The target is a rhodanese domain-containing protein from Cytophagales.

Target sequence: MELKEINTNTLRQWLDFGKNVNVLDIRSTHEREEWHIPGSIHVDAYDELKKNNPNALEAINFDKSIPVVTVCAGGKTSMIAAQLLHDSGYDSYNLQGG

Starting antibody Fv, numbered sequentially along each chain: VH: QVQLKQSDAELVKPGASVKISCKASGYTFTTYGIHWVKQKPEQGLDWIGYINPLNGKTKYNEKFKDKVTLTADKSSSTASMHLNSLTSEDSAVYFCKRLDMPDDYWGQGTTLTVSS VL: DILMTQSHKFMSTSVGDRVSITCKASQDIDNDLAWYQQKPGRSPKVLIYSASSRQTGVPDRFTGSGSGTDFTLTISNVQSEDLTDYFCQQLYTLPLTFGVGTKLELK

All structures and binding effects here are predicted by computation, not measured in a laboratory.

Where does VL Leu91Phe land relative to the starting design, our first reference?

Prediction: On par. The start has no reliably modelled binding mode. In the variant, Phe91 in CDR-L3 rests against Gln13 on a target helix and hydrogen-bonds to it through its own backbone, but this is not enough to displace the reference.

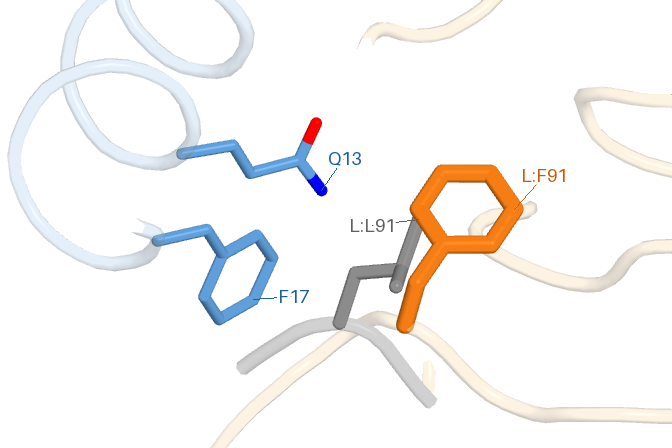
VL Leu91Phe with target Gln13 and Phe17, showing the old side chain in gray, the new in orange and the target in blue. In every panel, a dashed line is a polar contact in that particular model; the discussion ignores those that don't recur across predictions.

Does VL Asp32Glu reduce the predicted hold on the target?

Prediction: No, the hold is about the same. This CDR-L1 mutation lengthens the side chain and keeps its negative charge. Neither version settles convincingly on the target, and the reference stays.

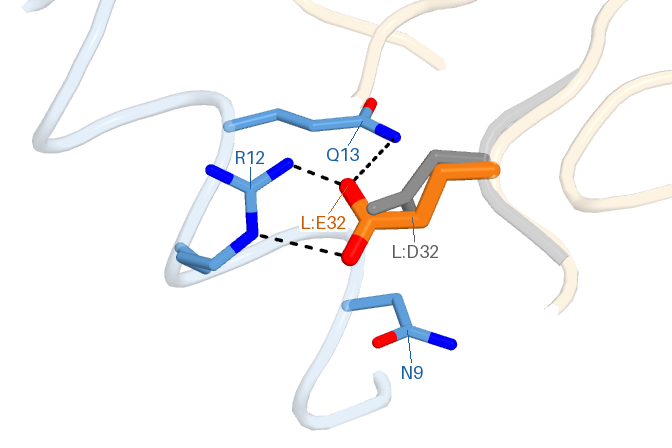
VL Asp32Glu with target Asn9, Arg12 and Gln13.

Which better describes VL Asp32Lys: a stronger predicted binder than the reference, or a weaker one?

Prediction: A weaker one, so it is dropped. The charge is reversed, but the placement remains uncertain, leaving no contacts to explain the decline.

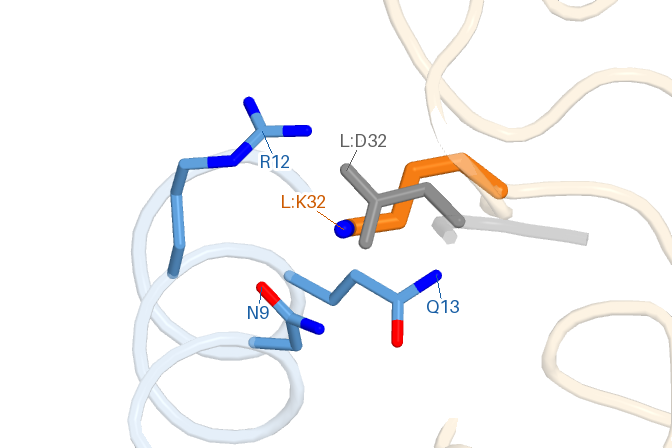
VL Asp32Lys with target Asn9, Arg12 and Gln13.

Does VH Tyr32Gly improve predicted binding?

Prediction: No, it stays about the same. Removing this CDR-H1 ring leaves the binding mode unresolved, so we learn little about its role. Tyr32 remains.

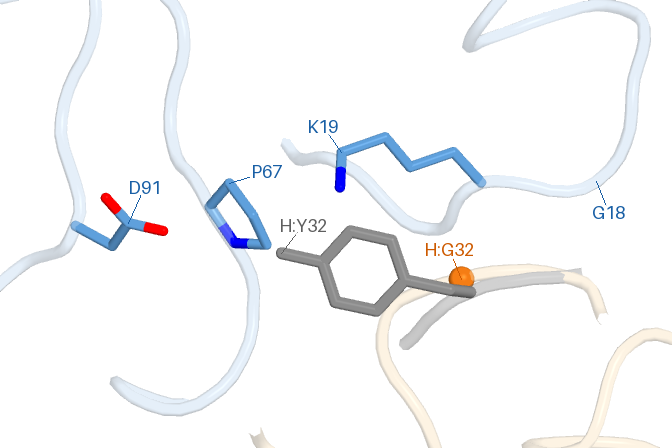
VH Tyr32Gly with target Gly18, Lys19, Pro67 and Asp91.

Does VL Asp32Asn show enhanced predicted affinity over the reference?

Prediction: Yes, enhanced, and it becomes the reference. Where the aspartate gave no dependable placement, Asn32 hydrogen-bonds to Asn9, Arg12 and Gln13 on the target helix. A short, neutral amide can both donate and accept hydrogen bonds, which may suit this polar patch better than the charged Asp, Glu or Lys.

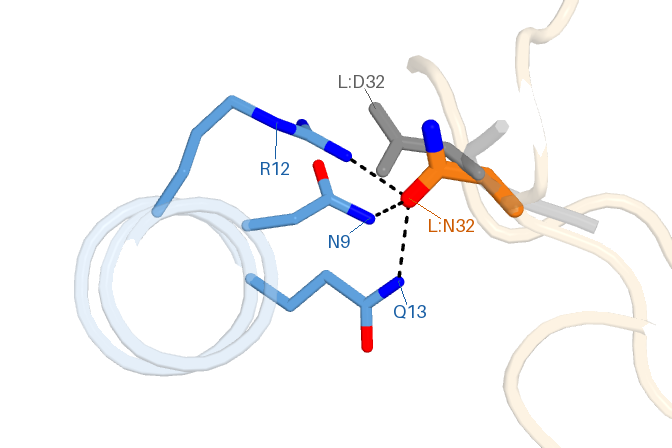
VL Asp32Asn with target Asn9, Arg12 and Gln13.

Does VH Thr31Ile damage predicted binding?

Prediction: It doesn't; binding improves, and this is the new reference. Thr31 in CDR-H1 touches target Pro67 and hydrogen-bonds to the backbone of target Ser65. Isoleucine gives up that bond but lies against both Lys19 and Pro67 in the target's loops, keeping the backbone pairing with Asn20. Their nonpolar carbons plausibly favor a hydrophobic neighbor. Meanwhile, a hydrogen bond to target Trp14 passes from the VH Met101 backbone to VH Asp100.

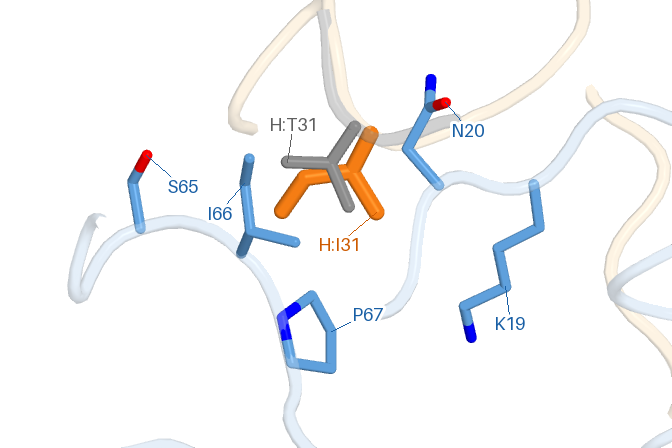
VH Thr31Ile with target Lys19, Asn20, Ser65, Ile66 and Pro67.

Where does VH Ile31His land relative to the reference?

Prediction: Far below it. Isoleucine's contacts with target Lys19, Asn20 and Pro67 give way to a complex that cannot be modelled with confidence. A rigid, polar ring may fit poorly in this spot, and Ile31 stays.

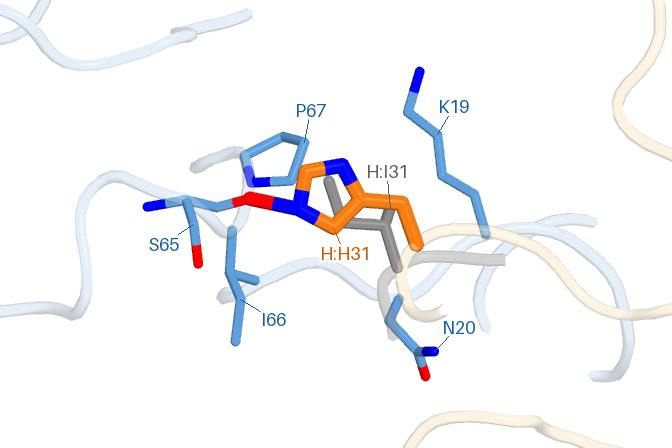
VH Ile31His with target Lys19, Asn20, Ser65, Ile66 and Pro67.

Does VH Leu99Phe loosen the predicted hold?

Prediction: No, the hold is essentially unaffected. Leu99 in CDR-H3 touches target Phe17, and the larger ring reaches Gln13 and Trp14 too. Broader contact brings no clear benefit here, so the reference stands.

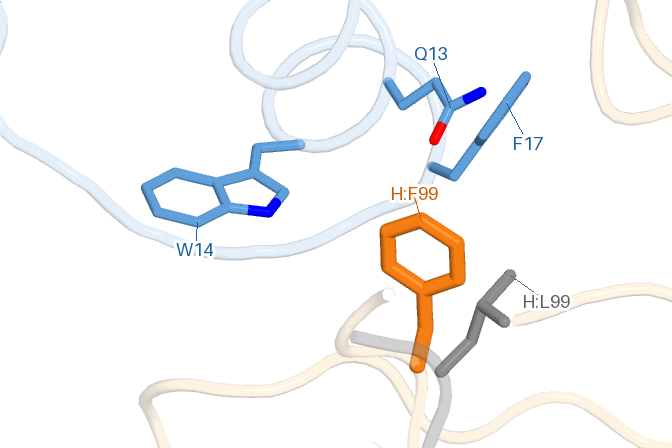
VH Leu99Phe with target Gln13, Trp14 and Phe17.

With VH Thr30Ile and VH Leu99Phe together, is the predicted binder stronger or weaker?

Prediction: Stronger, and both mutations carry forward. Phe99 again spreads across target Gln13, Trp14 and Phe17. In CDR-H1, Ile30 keeps threonine's backbone hydrogen bond to target Asn20 and adds hydrophobic contact with target Ile66. Since Leu99Phe alone changes little, Ile30 probably matters, either by itself or in concert with Phe99.

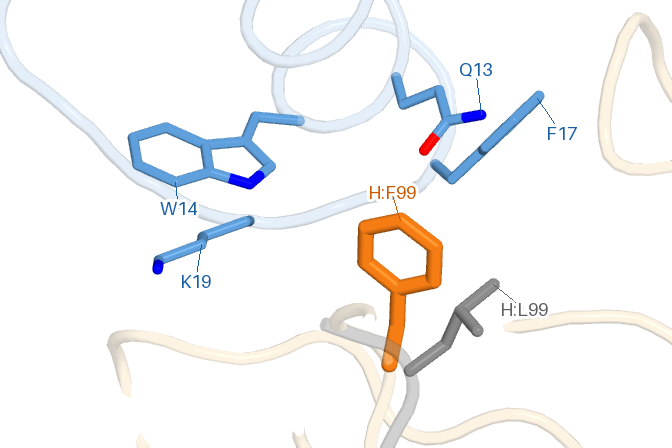
VH Leu99Phe with target Gln13, Trp14, Phe17 and Lys19.

Does VL Thr93Gly make the design bind better in the model?

Prediction: No, binding is much the same. This CDR-L3 position only grazes target Phe17 with either residue, so there seems little to lose or gain. The reference keeps Thr93.

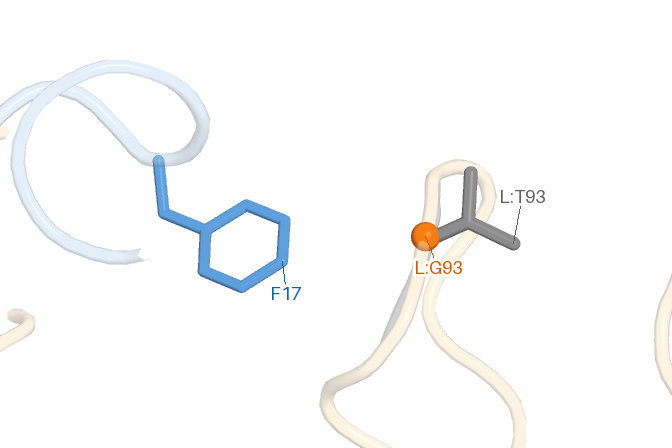
VL Thr93Gly with target Phe17.

Do VH Ile31Met and VH Gly33Phe together enhance predicted affinity?

Prediction: No, it is comparable, and neither is kept. Met31 retains the contacts with target Asn20 and Pro67 but loses Lys19. Phe33, also in CDR-H1, preserves glycine's backbone pairing with target Gly18 while covering Phe17, Gly18 and Lys19. VH Phe99 shifts from target Trp14 to Gly18, which VH Tyr50 no longer touches. Gains and losses may cancel.

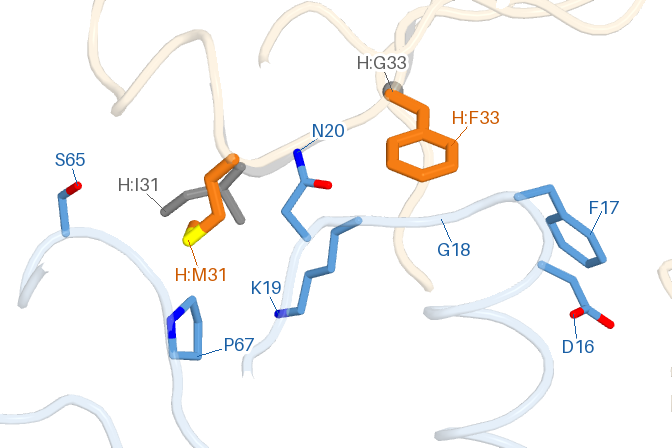
VH Ile31Met and Gly33Phe with target Asp16, Phe17, Gly18, Lys19, Asn20, Ser65 and Pro67.

Is predicted binding harmed by VH Gly33Met with VL Gln55Asn?

Prediction: It isn't; binding improves, and the pair enters the reference. Met33 keeps the backbone pairing with target Gly18 and lays a flexible, nonpolar chain over Phe17, Gly18 and Lys19. VL position 55, in CDR-L2, makes no lasting contact before or after. That makes Met33 the likelier contributor, though neither mutation is tested alone.

Around them, VL Asn31 gains a hydrogen bond to target Asn9, and VL Leu91 meets target Phe17. VH Phe99 again trades target Trp14 for Gly18, while VH Tyr50 leaves Gly18 and VH Asp100 leaves Lys19.

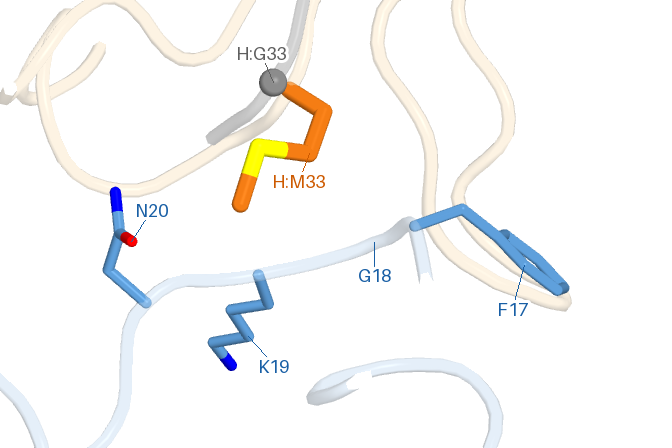
VH Gly33Met with target Phe17, Gly18, Lys19 and Asn20.

Where does the combination of VH Leu54Ser and VL Leu96Gly land relative to the reference?

Prediction: Far below it, so both leucines stay. In CDR-H2, Ser54 replaces leucine's packing against target Asn20 with a hydrogen bond. In CDR-L3, Gly96 hardly reaches the target Phe17 that leucine presses against. Other contacts disappear too: VH Met33 with target Lys19, VH Asp100's packing with Trp14, and VL Asn31 with Asn9. Lost nonpolar surface is a plausible cause, but this design cannot apportion it.

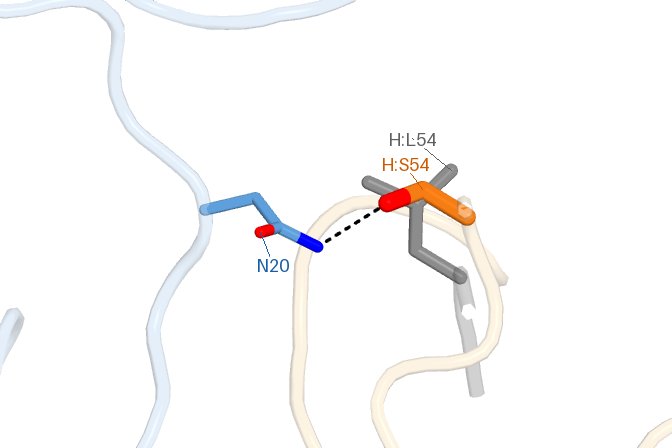
VH Leu54Ser with target Asn20.

Do VH Phe99Trp and VL Leu94Pro weaken the predicted hold?

Prediction: No, it is about level, and the reference is unchanged. Trp99 adds target Trp14 to phenylalanine's contacts with Gln13, Phe17 and Gly18. Pro94 in CDR-L3 keeps target Phe17 and adds Asp16, and the VL Leu91 backbone bonds to target Gln13. However, VH Asp100 loses target Trp14 and VL Asn31 loses Asn9, perhaps offsetting the additions.

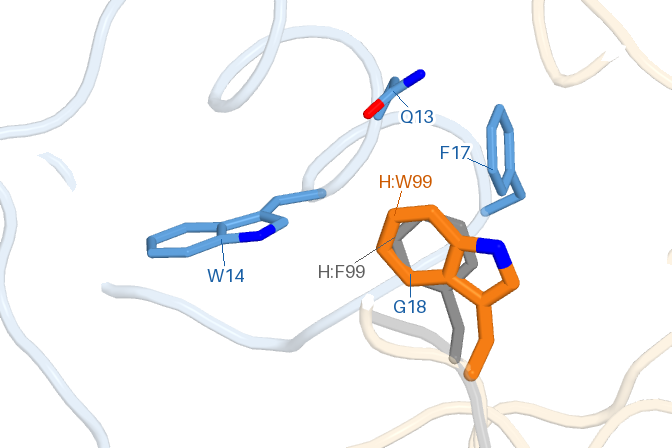
VH Phe99Trp with target Gln13, Trp14, Phe17 and Gly18.

Is VH Tyr50Phe a stronger predicted binder, or a weaker one?

Prediction: Neither; it binds about equivalently and is not adopted. Removing the hydroxyl in CDR-H2 costs a hydrogen bond to the backbone of target Asp16, while the ring stays against Phe17. That bond appears dispensable.

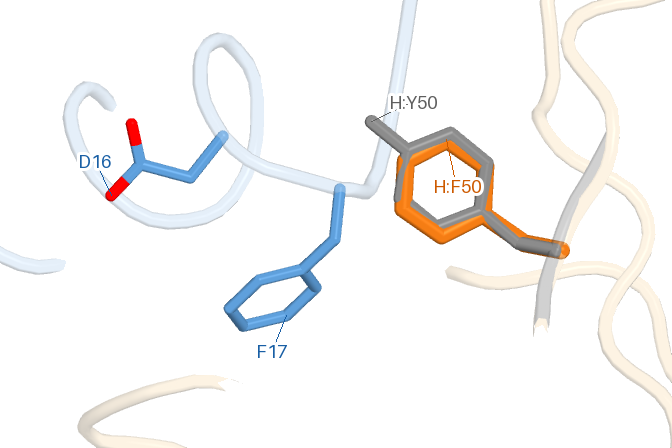
VH Tyr50Phe with target Asp16 and Phe17.

Does VL Asn31Met raise predicted binding?

Prediction: No, it stays roughly level, and Asn31 remains. The CDR-L1 hydrogen bond to target Asn9 goes, and methionine finds no consistent partner. This bond, too, seems to contribute little.

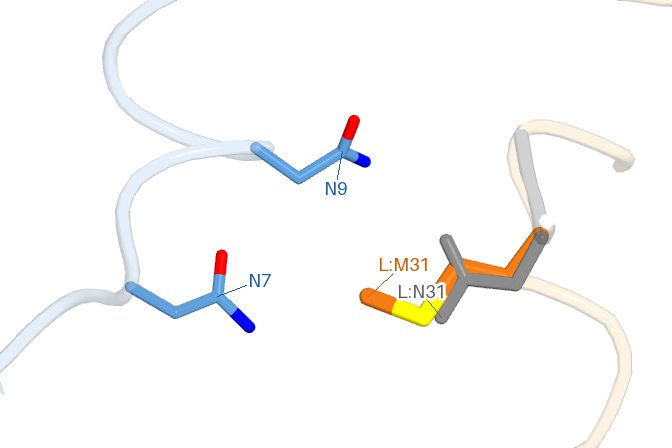
VL Asn31Met with target Asn7 and Asn9.

Does VL Leu96Gly on its own enhance predicted affinity?

Prediction: No, it is diminished, and Leu96 is retained. Glycine leaves target Phe17 almost untouched, and the hydrogen bonds from VH Tyr50 to target Asp16 and VL Asn31 to target Asn9 vanish. Each bond looks expendable alone, which points to the lost hydrophobic contact, or perhaps a looser loop. The steeper fall with VH Leu54Ser included suggests that Leu54 contributes as well.

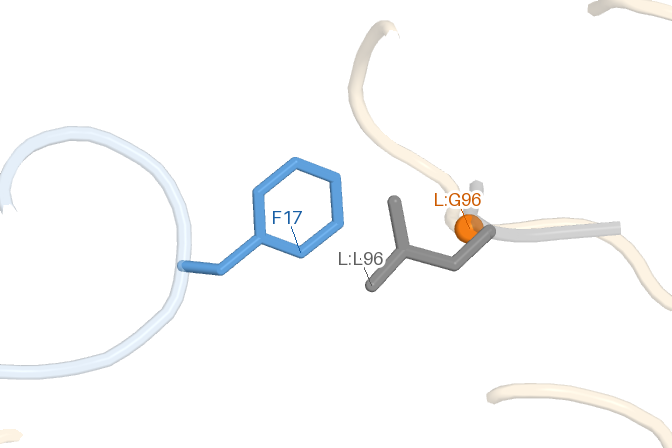
VL Leu96Gly with target Phe17.

Do VL Asp30Thr and VL Leu91Ile damage predicted binding?

Prediction: They don't; binding is stable, and the reference stands. Position 30 in CDR-L1 loses only a glancing contact with target Asn9. Ile91 gives up target Phe17, and its backbone hydrogen bond moves from Arg12 to Gln13. VL Tyr92 gains packing against target Arg12, while VL Asn31 and Asn32 lose their bonds to Asn9 and Arg12, respectively. This polar side of the interface seems able to rearrange.

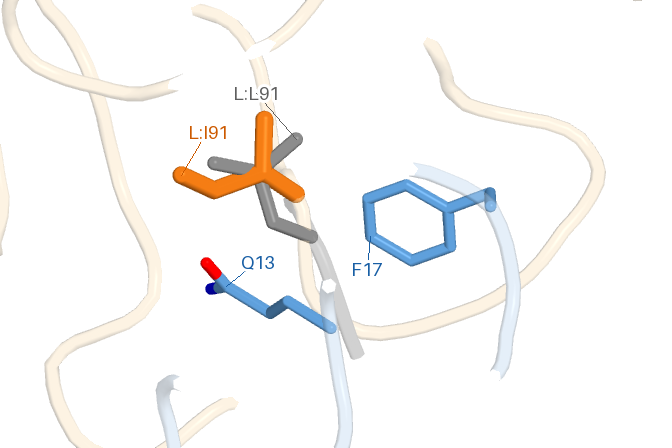
VL Leu91Ile with target Gln13 and Phe17.

The best design overall carries VH Thr30Ile, Thr31Ile, Gly33Met and Leu99Phe, with VL Asp32Asn and Gln55Asn. It is predicted to bind far better than the start, through a confidently modelled interface.

Final sequence: VH: QVQLKQSDAELVKPGASVKISCKASGYTFIIYMIHWVKQKPEQGLDWIGYINPLNGKTKYNEKFKDKVTLTADKSSSTASMHLNSLTSEDSAVYFCKRFDMPDDYWGQGTTLTVSS VL: DILMTQSHKFMSTSVGDRVSITCKASQDIDNNLAWYQQKPGRSPKVLIYSASSRNTGVPDRFTGSGSGTDFTLTISNVQSEDLTDYFCQQLYTLPLTFGVGTKLELK

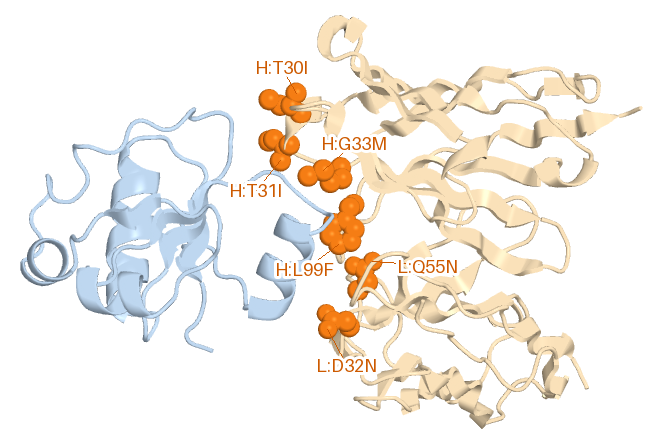
The final complex, with the target in pale blue, the binder in pale orange and side chains that differ from the start as orange spheres.

So what does this target want? The predictions favor surrounding its Phe17 with nonpolar and aromatic side chains: VH Met33, His35, Tyr50 and Phe99, and VL Leu91, Leu94 and Leu96. Along the target's loops, they favor isoleucines at VH 30 and 31 against Ile66, Lys19 and Pro67, with the CDR-H1 backbone bonded to Gly18 and Asn20. VH Asn52 and Leu54 also meet target Asn20, and VH Asp100 meets Trp14. At the helix, the preference is a neutral amide at VL 32, bonded to target Arg12 and Gln13.

They disfavor lysine at VL 32, histidine at VH 31 and glycine at VL 96, especially alongside serine at VH 54. VL 31, VL 93 and the hydroxyl of VH Tyr50 appear forgiving, and a larger ring at VH 99 does not by itself improve predicted binding.